Researcher: The target is a ribonucleoside-diphosphate reductase from metagenomes, possibly a single domain of it.

Target sequence: MKQRPKSLKSQTIKTKCGFGVLYVTISEDKDGKLFETFLHIGKSGGSIRAKAEAIGRLVSLCLRSGIDIKDVIKQLENIEGNHPVNYDGKLIKSMPDAFAWVLKEYLKE

Starting minibinder: DDDDYDVRIRRDDDDDDGRIEITIYDFRNGDEDDEPALVLTVTFRDDDDDDDFDDFVDALVPLARALAELGIKEVNLVVR

Computed backbone of the complex, before any changes:
């Protein structure tokens, strides 16, 4: 597992899922490769906030362990939840699916 | 299509912690029922009255399996 550099280039992307606004922070290493992700949901639904944070941390671990981001996207996309939402011209099926959409946009897929 | 892997999910609730344990068993090289390939533990404050638990597990399981394939044996996430 790579050691985290002192500072990383990052961006935060805003999207939506059935529980409200989802913020995805994406960090790149010095070579411009995706290094870490973090997920934040607004204050509503405390349990969903914790679940989003856990998923973001697990994906960060996967990326730092050398798992290809495209494989991560494949596992998260199309996961269905009980609160789908139409946003940005897409049917977003769940919070993990919202995250997958953000990652696909990041890669310009 | 994943007959070579078995997944066990255990949910514990104690005083202040919610805990989910996902255990990946790799049966590709033999039947070692008491030797998991990976144990993923997530600890968080359990105040769930939502119905998104299945989505959460659906996201965790395949990622845990991918980590197990890399030889990672244990992952502990604490979200508080």
């Amino acid at each position: 597992m790579k050691q985290r550099p002192k500072s990383l280039k990052s961006q935060t992307i805003k999207t939506k899922c059935g529980f409200g606004v989802l913020y995805v922070t994406i960090s790149e290493d010095k070579d411009g490769k995706l290094f870490e992700t973090f997920l934040h949901i607004g204050k509503s639904g405390g349990s969903i906030r914790a679940k989003a944070e856990a998923i973001g941390r697990l994906v960060s671990l996967c990326l730092r362990s050398g798992i290809d981001i495209k494989d991560v996207i494949k596992q998260l996309e199309n996961i269905e939840g009980n609160h789908p939402v139409n946003y940005d011209g897409k049917l977003i099926k769940s919070m993990p699916d919202a995250f997958a959409w953000v990652l696909k946009e990041y890669l310009k897929e | 299509d994943d007959d070579d892997y078995d997944v066990r999910i255990r949910r514990d609730d104690d005083d202040d912690d919610g805990r989910i344990e996902i255990t990946i068993y790799d049966f590709r090289n033999g039947d070692e029922d008491d030797e998991p390939a990976l144990v993923l533990t997530v600890t968080f404050r359990d105040d769930d009255d939502d119905d998104d638990f299945d989505d959460f597990v659906d996201a965790l399981v395949p990622l845990a399996r991918a980590l197990a394939e890399l030889g990672i044996k244990e992952v502990n996430l604490v979200v508080r």

Modeller: Every structure and outcome here is computed, so the verdicts reflect predicted interfaces rather than measured affinities.

Researcher: D55S, D58Q and V79F in the binder would impair predicted recognition of the target. True?

Modeller: Not true; predicted recognition stays steady. Phe79 keeps valine's contacts with target Ala50, Glu53 and Ala54 and reaches Arg57, but the binder's Val78 loses its backbone hydrogen bond to that arginine. Gln58 still meets target Ile79, while Ser55 only grazes Gly81. Gains and losses may cancel. The start remains the working design.

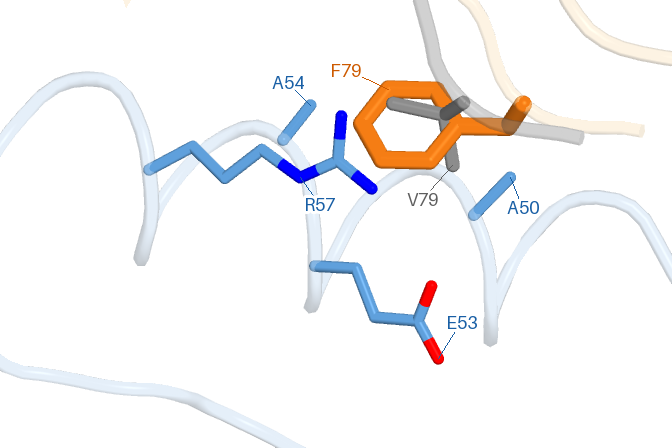
V79F beside target Ala50, Glu53, Ala54 and Arg57, with the old side chain gray, the new one orange and target residues blue. Throughout, dashed lines are the polar contacts of just the one model drawn; some don't hold up in repeat predictions, and the text doesn't count them.

Researcher: Categorise D47E, D48N, D50A and L67E: predicted to enhance affinity, reduce it or leave it alone?

Modeller: Sharply affinity-reducing in the prediction, with no reliable pose. Ala50 cannot make aspartate's salt bridge to target Lys51. L67E puts a charge where leucine lay against target Leu61, Cys62 and Ile67, a plausible cost, though the changes cannot be separated.

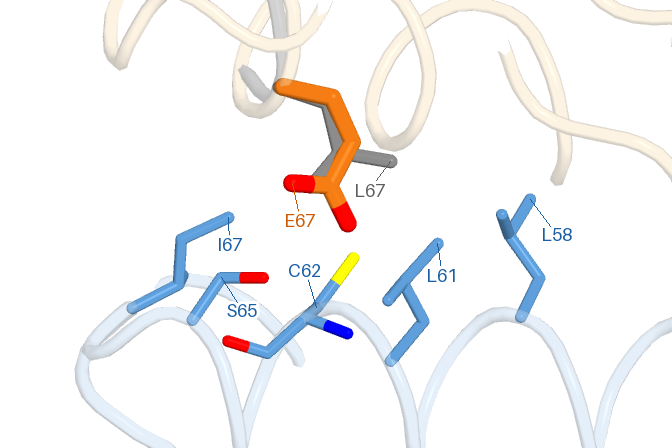
L67E laid onto the earlier pose, near target Leu58, Leu61, Cys62 and Ile67.

Researcher: With D50F, D51S and F56V, would you expect a stronger or weaker binder?

Modeller: Neither; it is predicted to be comparable, and the working design stays. The binder's loop gives up its bonds to target Ser47, Lys51, Asn82 and His83, so these seem dispensable here. Val56 loses target Ala54, but the binder's Phe44 picks it up, perhaps compensating.

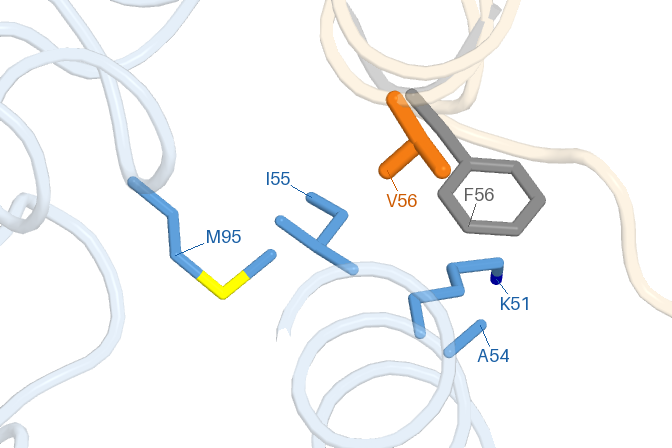
F56V with target Lys51, Ala54, Ile55 and Met95.

Researcher: L60F, V75I and L77Q would harm modelled recognition. True?

Modeller: True, modelled recognition suffers badly, and no dependable pose emerges. The binder's Leu77 covered target Leu58, and polar glutamine is probably a poor substitute. The other changes add bulk beside target Ile55 and Leu61.

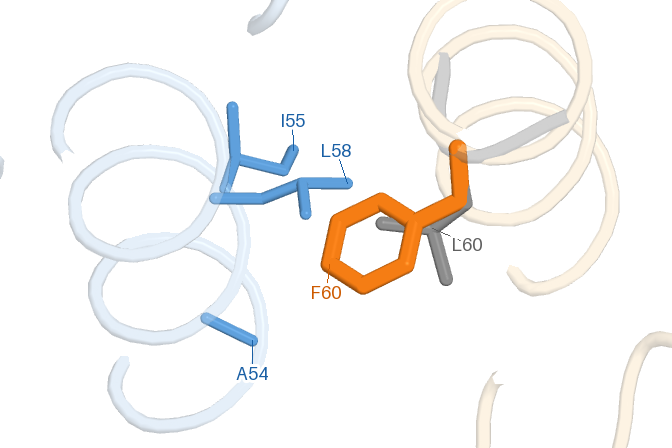
L60F near target Ala54, Ile55 and Leu58.

Researcher: How would you categorise F44Q, D47T and L63A?

Modeller: Strongly affinity-reducing, by prediction, with the binder's placement uncertain. Its Leu63 lay against target Leu58, Cys62 and Val72, and Phe44 against Ala50. Removing both nonpolar side chains probably leaves too little surface to bury. Asp47 had no steady contact.

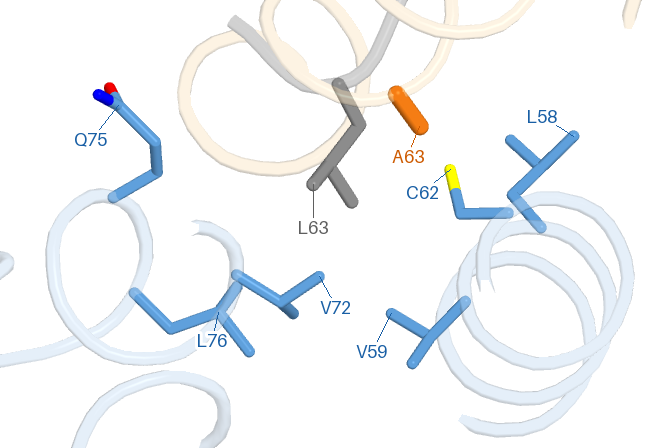
L63A facing target Leu58, Val59, Cys62 and Val72.

Researcher: Would F44Y, D52A, A66L and L70K make a stronger or weaker binder?

Modeller: Stronger, in the model, and this becomes the working design. Leu66 reaches target Ile67, Val72 and Gln75, where alanine hardly touched Ile67. Tyr44 adds target Lys51, Ala52 keeps Phe19 without a charge, and Lys70 hydrogen-bonds to the backbone of target Gly66. Broader nonpolar packing may explain the gain, but no change is isolated.

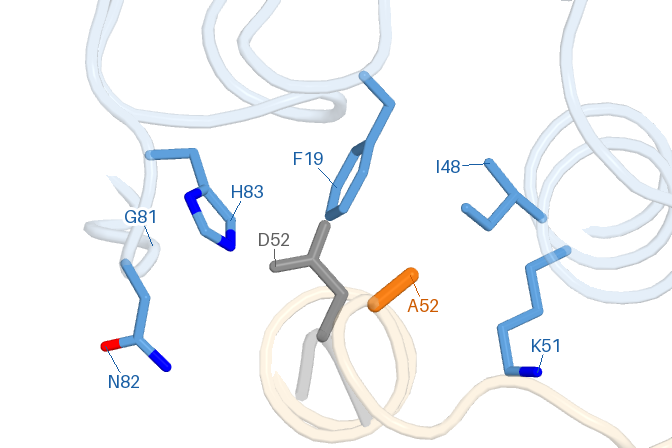
D52A among target Phe19, Ile48, Lys51 and His83.

Researcher: L40I, D58A and I72V would impair predicted recognition. True?

Modeller: True, predicted recognition falls, so they are dropped. The binder's Leu40 rested on target Leu58, which isoleucine only skims, perhaps because it branches closer to the backbone. Ala58 still meets target Ile79, and Val72 stays marginal beside Ser65.

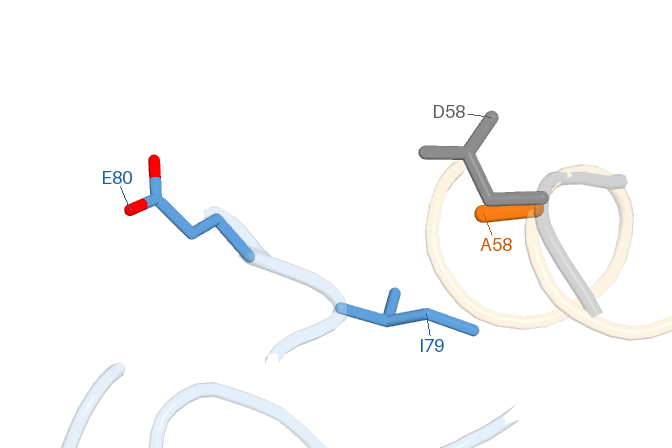
D58A next to target Ile79 and Glu80.

Researcher: Which category fits V42A, Y44R and P62L?

Modeller: Affinity-reducing, by a wide predicted margin. Arg44 loses the ring's contacts with target Ala50 and Lys51, possibly repelled by that lysine. Ala42 no longer brushes target Ala54. Leu62 adds target Ile79 to Gln75, but that does not rescue the variant.

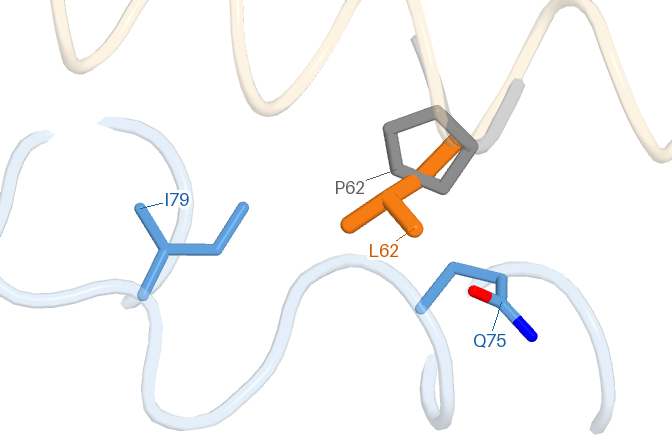
P62L against target Gln75 and Ile79.

Researcher: Stronger or weaker with A52D, F53M, F56I and L67Q?

Modeller: Much weaker, as modelled. Gln67 loses target Leu58 and Ile67, and Ile56 loses Ala54, while Met53 keeps Lys51. Asp52 gains hydrogen bonds to target Lys51, Asn82 and His83, which suggests that extra polar bonds cannot replace nonpolar packing here.

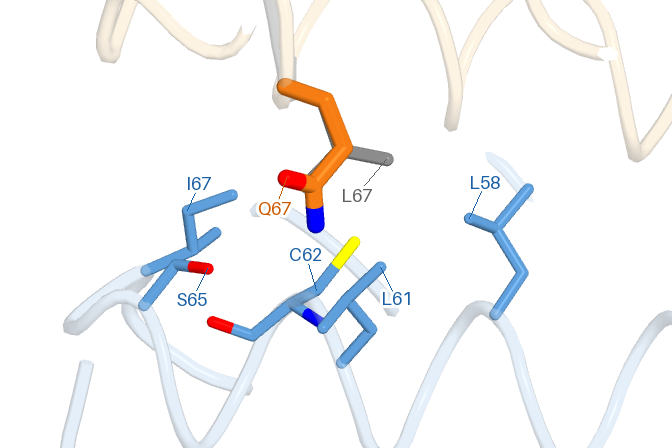
L67Q with target Leu58, Leu61, Cys62 and Ile67.

Researcher: D13R, F27I and D55S would impair predicted recognition. True?

Modeller: Not true; predicted recognition improves, and all three enter the working design. Positions 13 and 27 have no steady target contact before or after. Ser55 trades aspartate's packing on target Pro96 for light contacts around Glu80 and Gly81. Removing a charge near Glu80 might help, but D55S appeared earlier in a neutral variant, and the contacts offer no clear explanation.

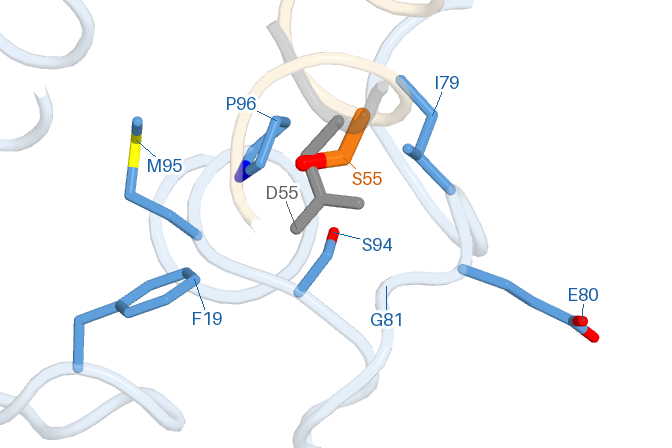
D55S near target Ile79, Glu80, Gly81, Ser94 and Pro96.

Researcher: Categorise F53L, L66P and I72E.

Modeller: Heavily affinity-reducing in the prediction. Pro66 keeps target Ile67 but loses Asp71, Val72 and Gln75, and proline, lacking a backbone NH, may distort the binder's helix. Leu53 retains target Lys51, and Glu72 gains a hydrogen bond to Ser65, evidently not enough.

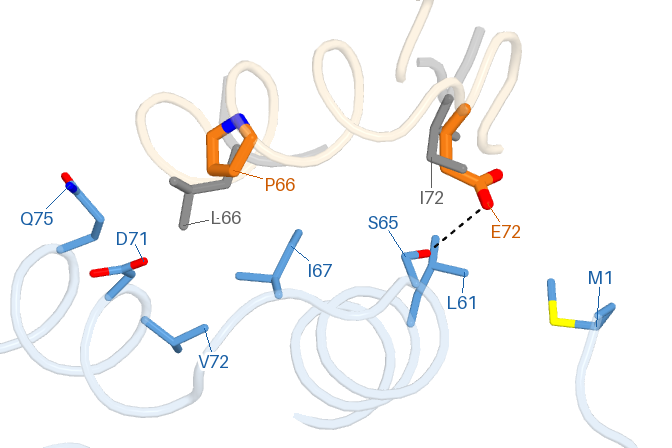
L66P and I72E beside target Ser65, Ile67, Asp71, Val72 and Gln75.

Researcher: If L40D, F56Y and L77E were made, stronger or weaker?

Modeller: Far weaker by prediction, with no trustworthy pose. Both binder leucines covered target Leu58, and burying acids there is probably costly. Tyr56 also adds a hydroxyl where phenylalanine met target Lys51, Ala54 and Ile55.

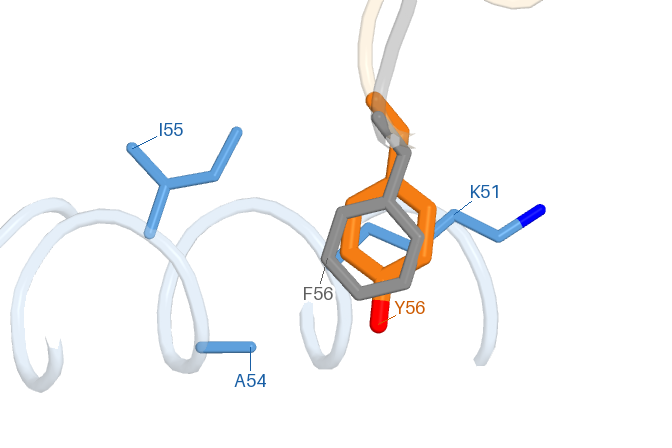
F56Y facing target Lys51, Ala54 and Ile55.

Researcher: D58E, L60F and V79A would harm modelled recognition. True?

Modeller: True, modelled recognition declines. Glu58 and Ala79 keep their partners, and Phe60 gains packing on target Ala54, Ile55 and Leu58. However, the binder's Leu63 loses target Val59 and Leu76, so the larger ring may be displacing a useful neighbour.

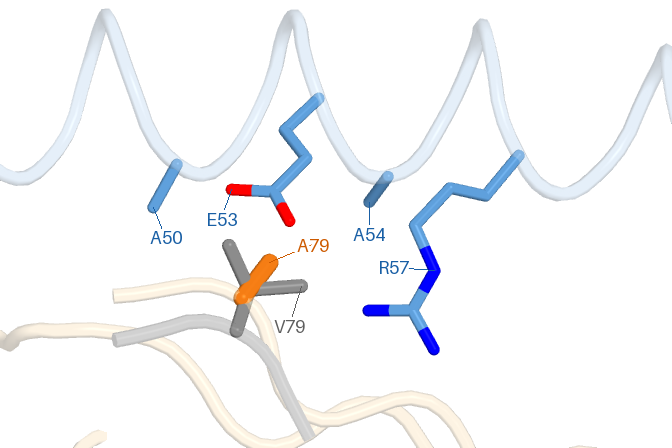
V79A with target Ala50, Glu53, Ala54 and Arg57.

Researcher: Where do Y44R, R45P, D48S and V75I fall?

Modeller: They are predicted to reduce affinity. Arg44 again loses target Lys51, and proline at 45 may disturb the binder's strand. Ser48 has no steady contact, and Ile75 adds target Leu58 to Leu61. Both variants with Arg44 fare worse, consistent with a preference for a ring there.

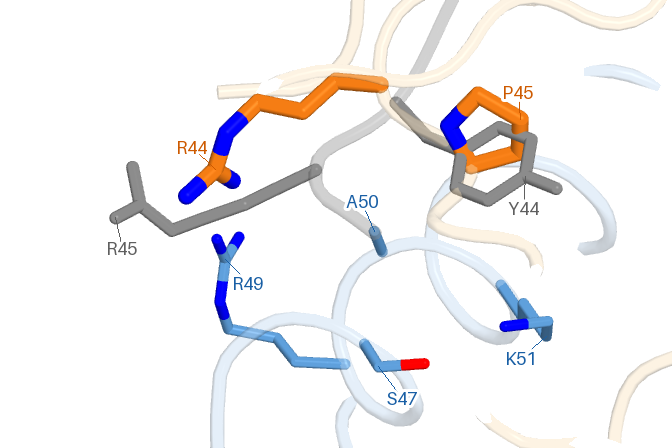
Y44R and R45P near target Ser47, Arg49, Ala50 and Lys51.

Researcher: Stronger or weaker with D50E, A59G, R65F and L77K?

Modeller: Weaker, the model predicts. Lys77 still lies on target Leu58, but brings a positive charge near Arg64. Gly59 loosens the packing on target Ile55 and Pro96, Glu50 loses the salt bridge to Lys51, and Phe65 loses the hydrogen bond to Gln75. Any of these could contribute.

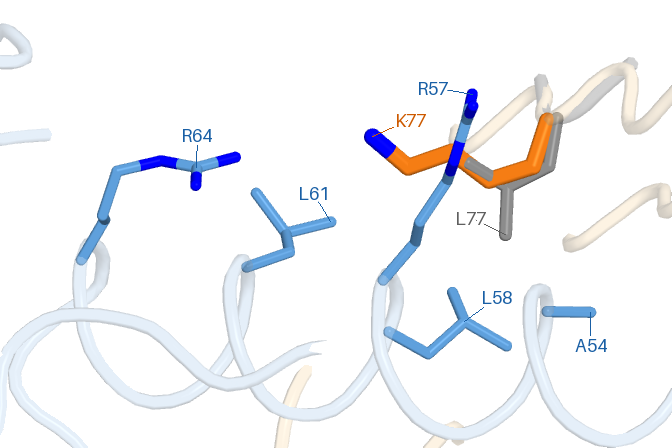
L77K among target Arg57, Leu58, Leu61 and Arg64.

Researcher: S55K, A59H and I72V would impair predicted recognition. True?

Modeller: True, predicted recognition drops. His59 swaps target Ile55 for Ile79, Lys55 only brushes Asn82, and Val72 changes little. The binder's Asp51 also loses target Phe19 and His83, as though the larger side chains nudge that end away.

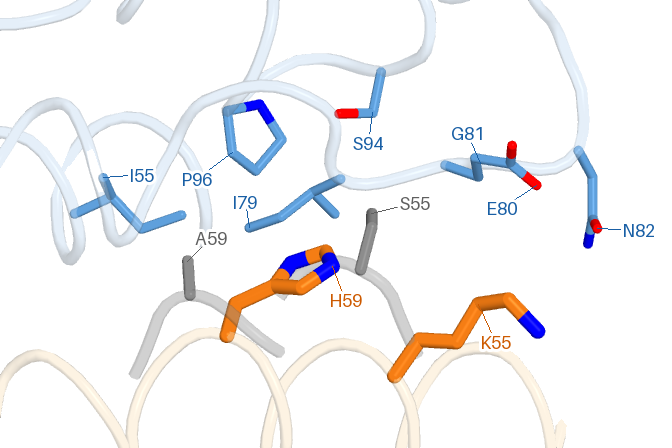
A59H and S55K with target Ile55, Ile79, Asn82 and Pro96.

Researcher: Categorise L66Y, I72Q and V79W.

Modeller: Markedly affinity-reducing, as computed. Tyr66 hydrogen-bonds to target Gln75 but loses Val72, Trp79 gains no new partner, and Gln72 only grazes Leu61. The binder's Tyr44 and Phe53 both leave target Lys51, suggesting that the big rings shift the fit.

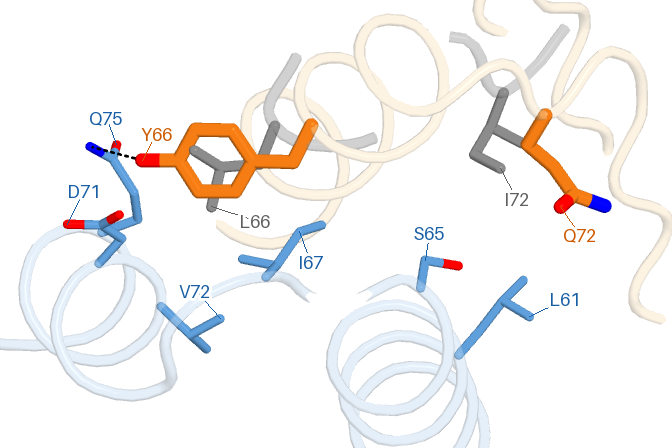
L66Y and I72Q beside target Leu61, Ile67, Val72 and Gln75.

Researcher: Would D48Q, S55R, D58Y and A59I give a stronger or weaker binder?

Modeller: A weaker one, by prediction. Arg55 hydrogen-bonds to target Asn82 and the Glu80 backbone, but Tyr58 loses Ile79 and Gln48 makes no steady contact. Ile59 keeps alanine's partners. The binder's Asp51 again loses target Phe19, so crowding is plausible.

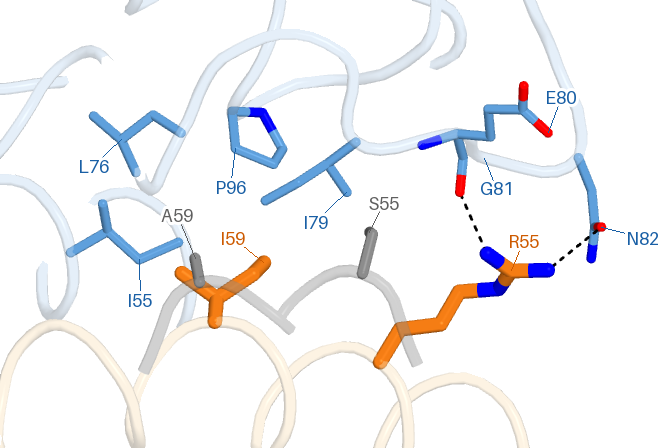
A59I and S55R near target Ile55, Glu80, Asn82 and Pro96.

Researcher: D51S, A52K, R65D and L66A would harm modelled recognition. True?

Modeller: True, modelled recognition weakens. Ala66 gives up nearly all of leucine's packing, and Asp65 loses the bond to target Gln75. Ser51 loses target Phe19 and His83, which Lys52 only skims. Both ends of the binder's helix seem to loosen.

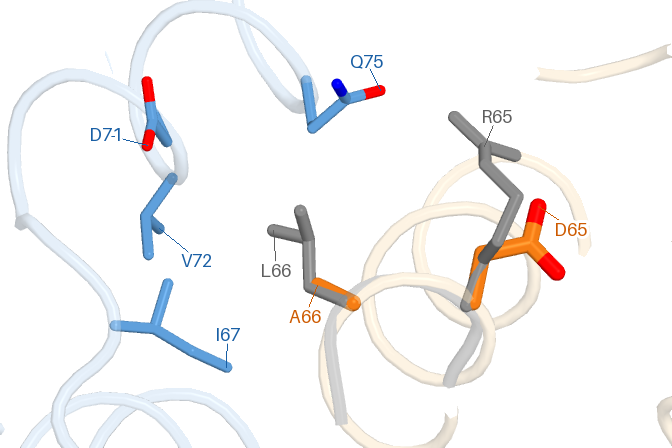
L66A and R65D with target Ile67, Asp71, Val72 and Gln75.

Researcher: Which design comes out best overall?

Modeller: The working design, carrying D13R, F27I, F44Y, D52A, D55S, A66L and L70K. It ranks above the start, and its predicted interface is confident.

Final sequence: DDDDYDVRIRRDRDDDDGRIEITIYDIRNGDEDDEPALVLTVTYRDDDDDDAFDSFVDALVPLARLLAEKGIKEVNLVVR

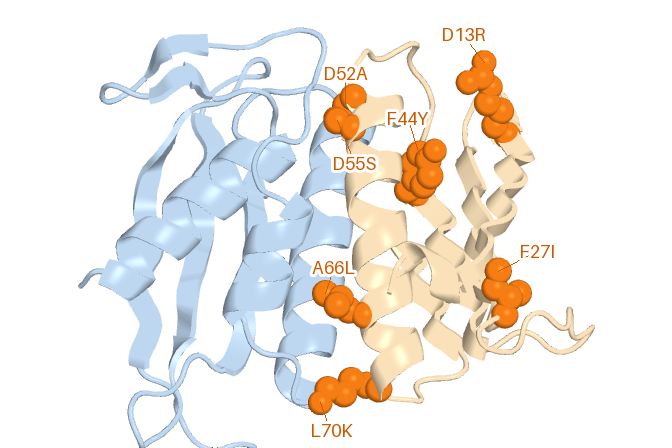
The final complex, with the target pale blue, the binder pale orange and side chains that differ from the start as orange spheres.

Researcher: What does this target want from a binder?

Modeller: The predictions favor nonpolar cover for its helical face, though every variant combines changes, so individual preferences are inferred. Leucines at binder positions 40, 63, 67 and 77 surround target Leu58, and Leu66 extends the patch to target Ile67 and Val72. An aromatic ring at binder position 44 suits target Ala50 and Lys51. Phenylalanine at 56 and valine at 79 cover target Ala54, although Val56 and Phe79 each appear in a neutral variant.

Small side chains are favored at binder positions 52, 55 and 59, with alanine at 59 fitting against target Ile55 and Pro96. The polar bonds from the binder's Asp50 and Asp51 appear secondary.

The predictions argue against polar or charged replacements for those leucines, arginine at 44, proline at 66, and extra bulk at 55, 59 or 60. New hydrogen bonds repeatedly fail to make up for lost packing.